The target was HspQ, a small heat shock protein from an Oceanospirillaceae bacterium. Its binding site combined a helical face, several beta strands and the adjoining loops, and the binder was a 124-residue nanobody.

Target sequence: MQIPQAKFNIGQVVRHKHFGFRGVIFEVDFEYALDEAWYQEACKALHNIGQPSIEKQQPFYHILTDGSEHESYVSEQNLEYANTDQPVQHKGIDRWFSVDYSGEYKPRFSIN

Starting nanobody: DVQLVESGGGLVQAGGSLRLSCAASGFTFGDYIMYWGRQAPGKGREWVSGISPDGSDTAYASSVKGRFTISRDNAKNTLYLQMNNLKPEDTALYYCARLEIATDSRDWVFLFHWGQGTQVTVSS

Computed backbone of the complex, before any changes:
Amino acid sequence: MQIPQAKFNIGQVVRHKHFGFRGVIFEVDFEYALDEAWYQEACKALHNIGQPSIEKQQPFYHILTDGSEHESYVSEQNLEYANTDQPVQHKGIDRWFSVDYSGEYKPRFSIN
Amino acid sequence: DVQLVESGGGLVQAGGSLRLSCAASGFTFGDYIMYWGRQAPGKGREWVSGISPDGSDTAYASSVKGRFTISRDNAKNTLYLQMNNLKPEDTALYYCARLEIATDSRDWVFLFHWGQGTQVTVSS
């Protein structure tokens, strides 16, 4: 069995291609790992507007969303690299990361 | 503003039980999917259980299925986790979370708002 490959890594700053928010990745699922019923509800919303489903067999990322109190869960296909000129502001940053001298987000926990 | 406050954690011997509560305010509680997650020391956050807005559908991680029961009381804006037959590996900080599904014309995003957490420690 091949280990699934993820495009983005923990500590990287990304942007949602359509919603436009930035954030820092703090956890990676190599495929959709949440509840099936919630996946079906989310896909129904897209189907109601004539759009195809987002496939489960791709990486999904847990993101500390810049300028908000919530965390986001986003498919790989909808993320892109984002600039790092401004720090990501989120109350969870210090819990998940230390920031090194270069301004990089270094994870405090091992990936599981 | 959204607030989620967990309580009911503590120290318990293996085989014991605890009931966690999560008091919700700042939003219409009955409209949202709710979750429990946990984080053991030095590890990432693990999904534990989820429940639909009306309480009719529940889901559990395989590690807790049969031992934990999620429930909600929408009249009291409170989420619960009944934890039975506790094991040392259940030791963690337990968080409740509100799930929101945000949709635009081409995508959906799950938005989690997490509480502060309540500590559960299971001794052997």

The structures, and every judgment of whether a swap strengthened, weakened or maintained binding, were computed rather than measured. Residues are numbered sequentially along each chain, not by an antibody scheme. Each step made one swap in the working design, meaning the best variant up to that point.

## Step 1: Asp107 to Gly

Where Asp107 in CDR3 was changed to Gly, the binder's predicted affinity was preserved. The aspartate had hydrogen-bonded to target His16 and Asn78, whereas glycine only grazed the surrounding surface, and binder Trp108 lost its contact with target Tyr39. Those hydrogen bonds apparently brought little net benefit, perhaps because stripping water from a carboxylate is costly. The starting sequence remained the working design.

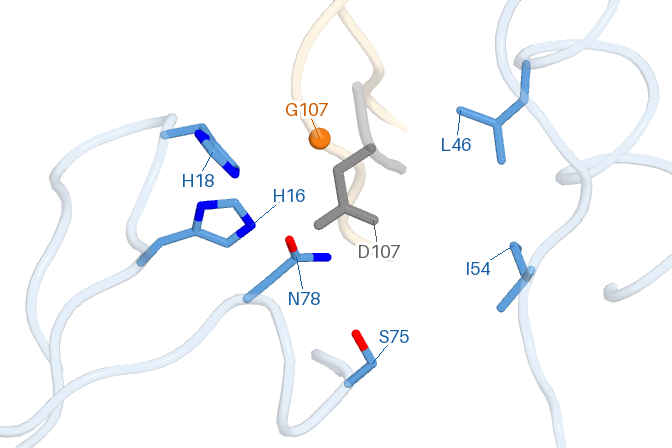
Asp107 to Gly, with the old side chain in gray, the new residue in orange, and target residues including His16, His18 and Asn78 in blue. Throughout, dashed lines are the polar contacts of just the one model drawn; the text follows the consensus of the predictions, so the two can differ.

## Step 2: Asp57 to Arg

After the swap of Asp57 to Arg in CDR2, the computed affinity for the target was higher. The aspartate had made no lasting contact, while the arginine rested against target Ala37. Elsewhere, binder Val109 lost touch with target His16. With target Asp35 and Glu41 in the same stretch, trading a negative charge for a long, positive side chain plausibly improved the electrostatic match. Arg57 was carried forward.

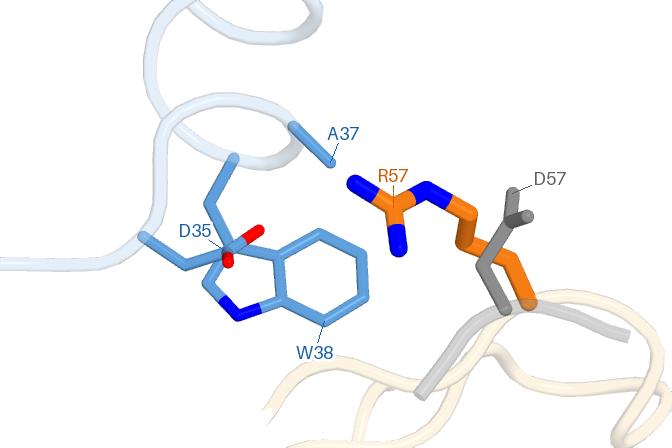
Asp57 to Arg, shown with target Asp35, Ala37 and Trp38.

## Step 3: Tyr35 to Arg

The Tyr35 to Arg variant, altered in CDR1, was expected to bind more weakly than the working design. Both side chains lay against target Trp38. In the framework, binder Trp47 gained contact with that same tryptophan, and binder Arg45 exchanged target Trp96 for Phe26. Since position 35 kept its partner, the likely problem was the nature of the contact, with a charged group replacing a large aromatic face. Tyr35 stayed.

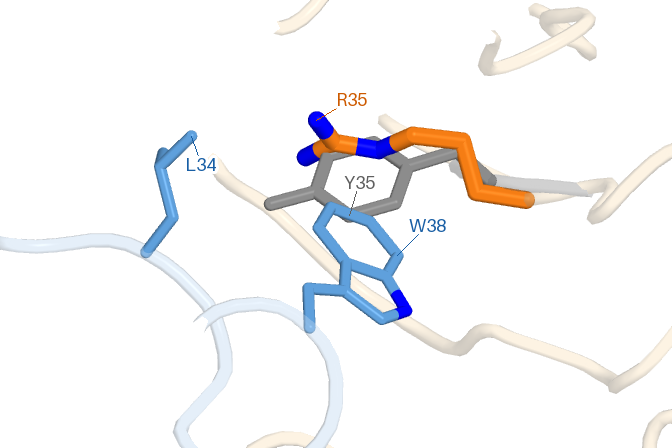
Tyr35 to Arg, shown with target Leu34 and Trp38.

## Step 4: Tyr35 to Phe

For Tyr35 to Phe, the computed verdict was that the swap was inconsequential. Phenylalanine met target Trp38 as tyrosine had. Binder Phe112 also reached that tryptophan, while binder Gln39 parted from target Trp96. As this swap removed only the hydroxyl, the ring appeared to be the useful part of the tyrosine. The working design was unchanged.

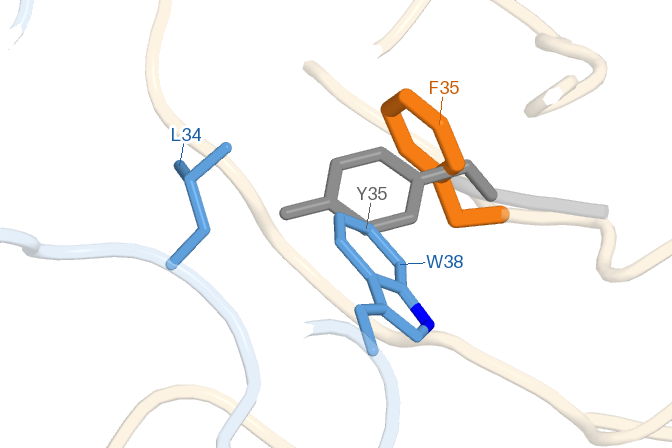
Tyr35 to Phe, beside target Leu34 and Trp38.

## Step 5: Trp108 to Phe

Modelled engagement of the target by the Trp108 to Phe variant persisted essentially unchanged. This CDR3 tryptophan sat in a hydrophobic pocket formed by target Tyr32, Tyr39, Ala42, Leu46, Ile54 and Phe60. The smaller ring no longer reached Tyr32 or Phe60 but kept the rest, which suggested that an aromatic side chain did not have to touch every wall. With no gain from the swap, Trp108 was retained.

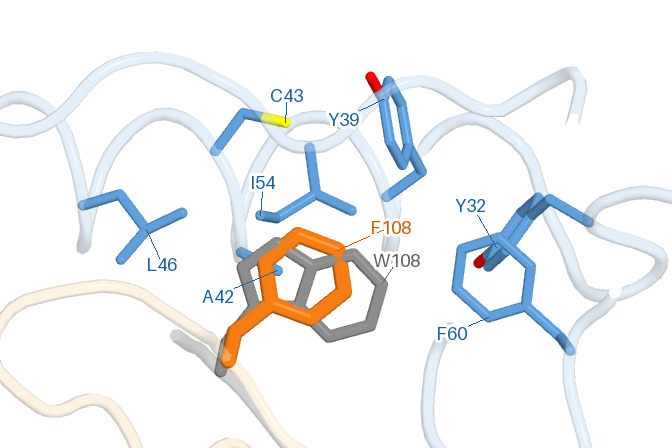
Trp108 to Phe, among target residues including Tyr32, Tyr39, Leu46, Ile54 and Phe60.

## Step 6: Tyr35 to Trp

Against the working design, the Tyr35 to Trp variant tied on predicted affinity. The indole kept the contact with target Trp38 and extended to Leu34, and binder Arg57 formed a salt bridge with target Glu41. The position seemed to have room for a bigger aromatic, although the extra contacts yielded no clear advantage. Tyrosine was kept.

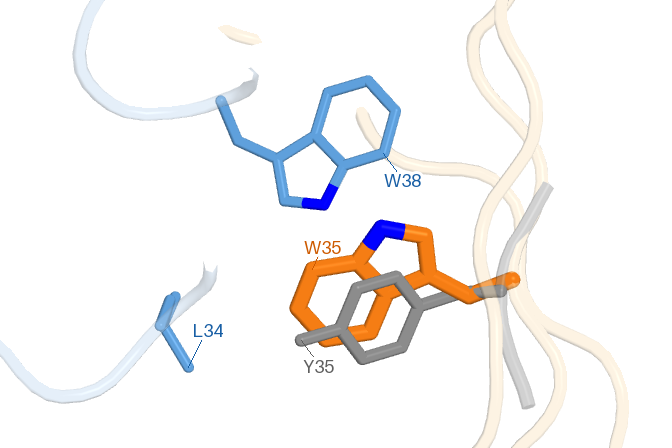
Tyr35 to Trp, next to target Leu34 and Trp38.

## Step 7: Thr103 to Val

Where Thr103 in CDR3 became Val, the predicted affinity climbed. Threonine had touched target Ala45, and valine lay against both Ala45 and Leu46. The two side chains are similar in shape, but valine has a methyl in place of the hydroxyl, which probably suited this nonpolar patch of helix. The gain came even though binder Asp1 approached the like-charged target Glu69 and binder Arg45 lost contact with target Trp96. Val103 joined Arg57 in the working design.

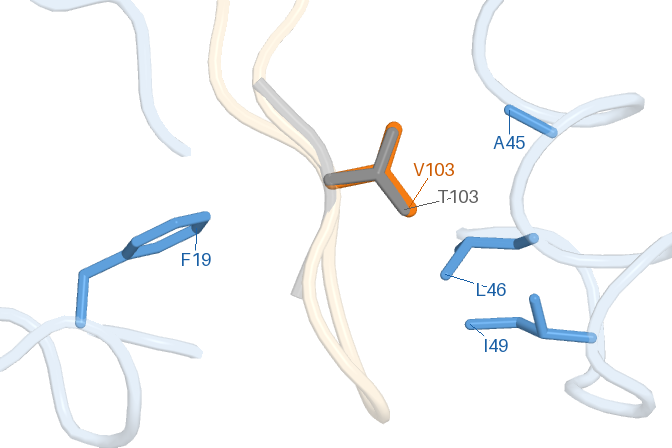
Thr103 to Val, with target Phe19, Ala45, Leu46 and Ile49.

## Step 8: Leu111 to Lys

After Leu111 to Lys in CDR3, the computed affinity was about the same. Leucine had lain across target His70 and Ser72, and lysine kept only His70. Its long hydrocarbon stem may have stood in for leucine, with the positive tip tolerated near target Glu69 and Glu71. Leu111 remained.

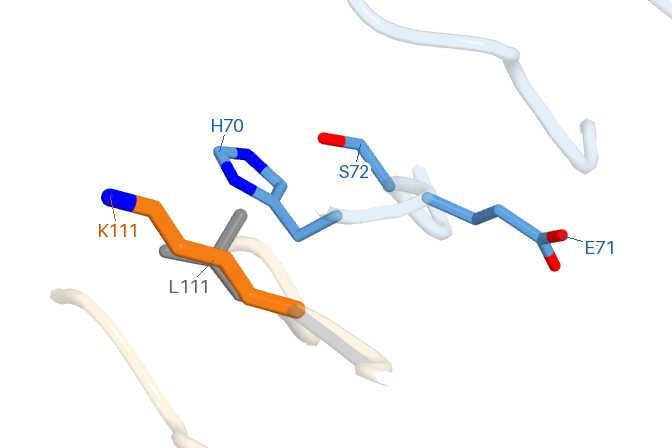
Leu111 to Lys, with target His70, Glu71 and Ser72.

## Step 9: Leu111 to Asp

The Leu111 to Asp variant was predicted to bind far more weakly than the working design. Aspartate made a hydrogen bond to target Ser72 but gave up leucine's close fit against His70 and Ser72. The loosening spread, as binder Tyr95, Ile101 and Val109 lost their packing with target Arg95, Glu41 and Ser72, respectively.

Unlike lysine, aspartate offers almost no nonpolar surface, and it placed a negative charge by an already acidic stretch of the target. Either feature could have outweighed the new hydrogen bond. The swap was dropped.

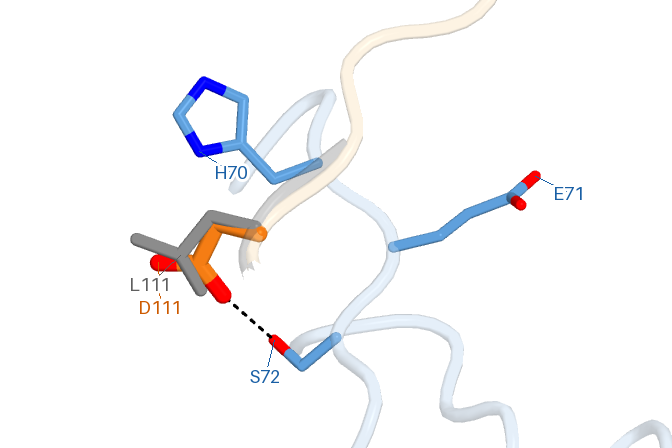
Leu111 to Asp, beside target His70, Glu71 and Ser72.

## Step 10: Phe110 to Ile

The computed verdict on Phe110 to Ile, also in CDR3, was detrimental. Phenylalanine had nestled among target Tyr32, Leu34, Trp38, Ala42 and Tyr73. Isoleucine kept only Leu34 and Tyr73, along with the backbone hydrogen bond to Tyr73. Binder Trp47 also lost target Asp35, while binder Val103 picked up target Ile49. The shorter, branched side chain presumably could not span the gap from strand to helix, and Phe110 stayed.

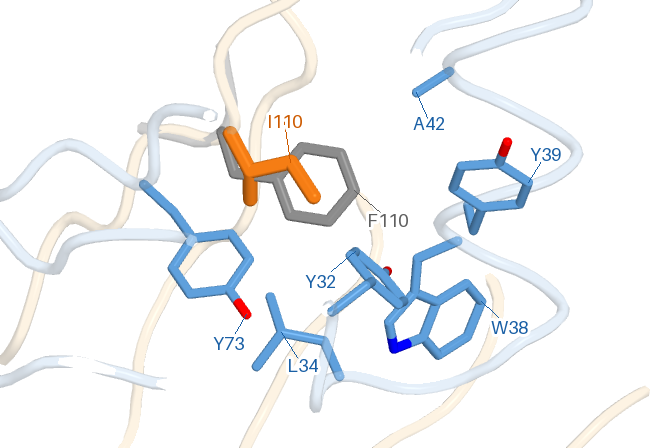
Phe110 to Ile, among target residues including Tyr32, Leu34, Trp38, Ala42 and Tyr73.

## Step 11: Phe110 to Trp

Modelled engagement of the target by the Phe110 to Trp variant waned. Tryptophan preserved the backbone bond and most of the ring's contacts, but lost target Tyr32. Binder Ile101 and Val103 also came away from target Glu41 and Leu46, respectively, as though the bulkier ring had nudged the loop off the helix. Together with the isoleucine result, this pointed to a pocket matched to phenylalanine's size and shape. The working design kept Phe110.

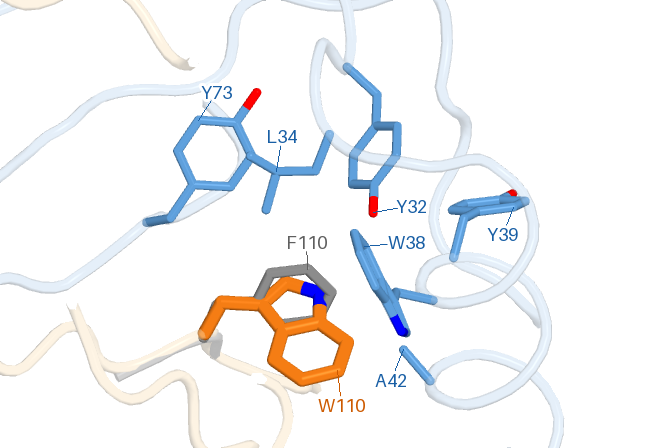
Phe110 to Trp, with target residues including Tyr32, Leu34, Trp38, Ala42 and Tyr73.

## Step 12: Ser52 to Phe

Against the working design, the Ser52 to Phe variant came out level on predicted affinity. This CDR2 serine already touched target Trp38, and phenylalanine added Ala37, while binder Gln39 lost contact with target Trp96. The added ring may have buried too little surface to matter, though the contacts did not settle this. Ser52 was kept.

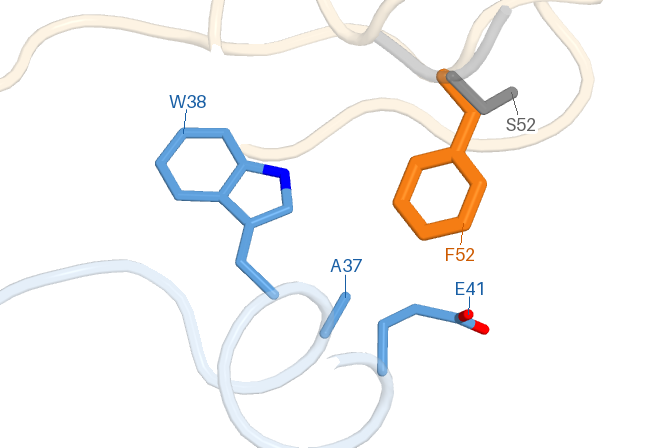
Ser52 to Phe, with target Ala37, Trp38 and Glu41.

## Step 13: Asp104 to Asn

Where Asp104 in CDR3 was swapped to Asn, the predicted affinity rose. Both residues leaned on target Phe19, and the only other difference was that binder His113 lost target His70, so the contacts did not explain the gain. One possibility is that a neutral amide was cheaper than a carboxylate to hold against an aromatic ring. Asn104 entered the working design.

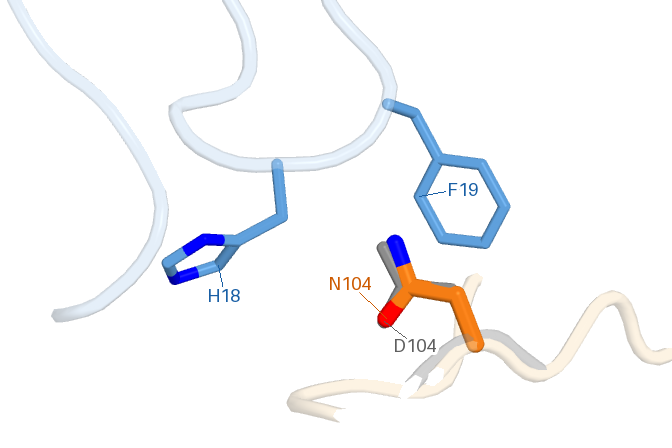
Asp104 to Asn, beside target His18 and Phe19.

## Step 14: Ser105 to Ile

After Ser105 to Ile, the computed affinity was lower. This CDR3 serine only brushed target Ile49 and Gln51, and isoleucine added just a glancing contact with Leu46. Such small differences gave no clear cause. The branched side chain may have strained the loop without finding a pocket in return. Ser105 remained.

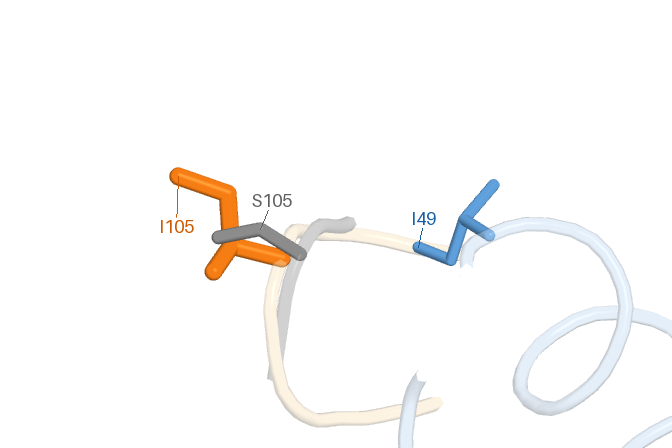
Ser105 to Ile, shown with target Ile49.

## Step 15: Tyr35 to His

The Tyr35 to His variant was expected to show weaker binding than the working design. By this stage, binder Tyr35 hydrogen-bonded to target Asp35 as well as touching Trp38. Histidine kept only the Trp38 contact, and binder Trp47 and Ser52 lost their contacts with target Asp35 and Trp38, respectively. Phenylalanine had been tolerated without a hydroxyl, albeit in an earlier background, so the smaller, more polar ring seemed a likelier cause than the missing hydrogen bond alone. Tyr35 was retained.

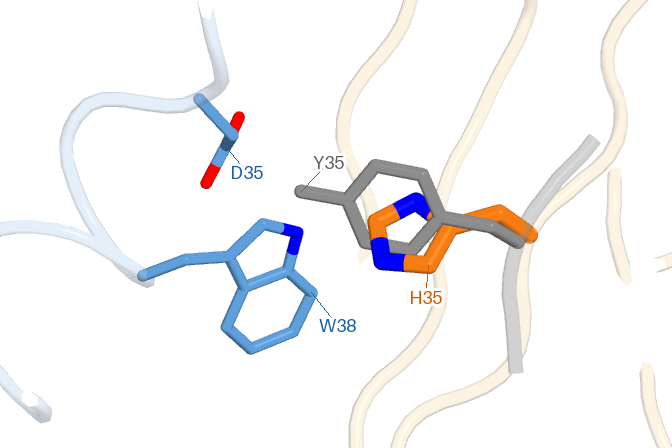
Binder Tyr35 to His, with target Asp35 and Trp38.

## Step 16: Asp107 to Ser

For Asp107 to Ser, the computed verdict was beneficial. Serine gave up target His16, kept a hydrogen bond to Asn78 and settled against His18. Binder Asn104 gained a hydrogen bond to the backbone of target His18, and binder Tyr35 fitted more closely against target Asp35, although binder Trp108 lost target Tyr32, Cys43 and Phe60.

Glycine had also removed the charge here but had only tied, so serine may have helped by shedding the charge while still bonding to Asn78. The comparison was imperfect, because the glycine variant lacked the intervening swaps, including Asn104. Ser107 was carried forward.

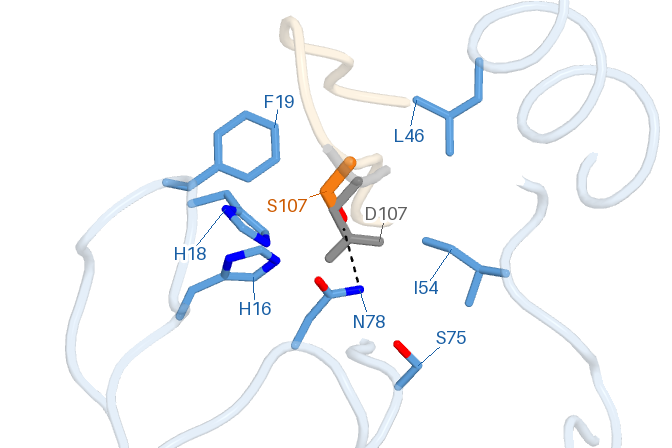
Asp107 to Ser, with target residues including His16, His18, Phe19 and Asn78.

## The final design and what the target wants

The best design overall combined Asp57 to Arg, Thr103 to Val, Asp104 to Asn and Asp107 to Ser. It ranked far above the start in predicted binding, and its interface was modelled with confidence.

Final nanobody: DVQLVESGGGLVQAGGSLRLSCAASGFTFGDYIMYWGRQAPGKGREWVSGISPDGSRTAYASSVKGRFTISRDNAKNTLYLQMNNLKPEDTALYYCARLEIAVNSRSWVFLFHWGQGTQVTVSS

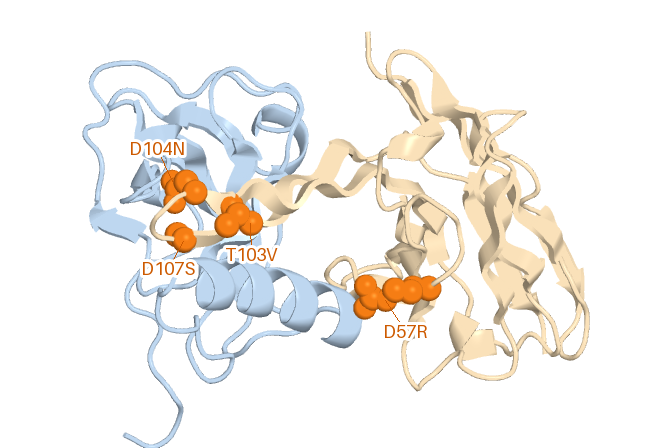
The whole final complex, with the target in pale blue, the binder in pale orange and the side chains that differ from the start as orange spheres.

In this model, CDR3 carried most of the interface. The backbones of binder Phe110 and Phe112 paired with target Tyr73 and Glu71, binder Trp108 occupied the pocket beside the helix, and binder Val109 covered target Phe19 and Phe21. Target Trp38 was surrounded by binder Ile33, Tyr35, Leu99, Ile101 and Phe110. From the framework, Arg45 and Trp114 bonded to target Glu71, though neither was varied.

The predictions favored Phe at binder position 110 and a large, mostly nonpolar aromatic at 35, where Tyr, Phe and Trp all served. Position 108 accepted Trp or Phe, and 111 accepted the long side chains of Leu or Lys. Around that core, they favored nonpolar Val at 103, neutral polar Asn at 104 and Ser at 107, and positive Arg at 57, which ended in a salt bridge with target Glu41.

They disfavored Arg or His at 35, Ile at 105, and either Ile or Trp at 110. Aspartate was the recurring thing to avoid: it was bettered at 57, 104 and 107, and placing it at 111, beside the target's acidic stretch, caused the largest predicted loss.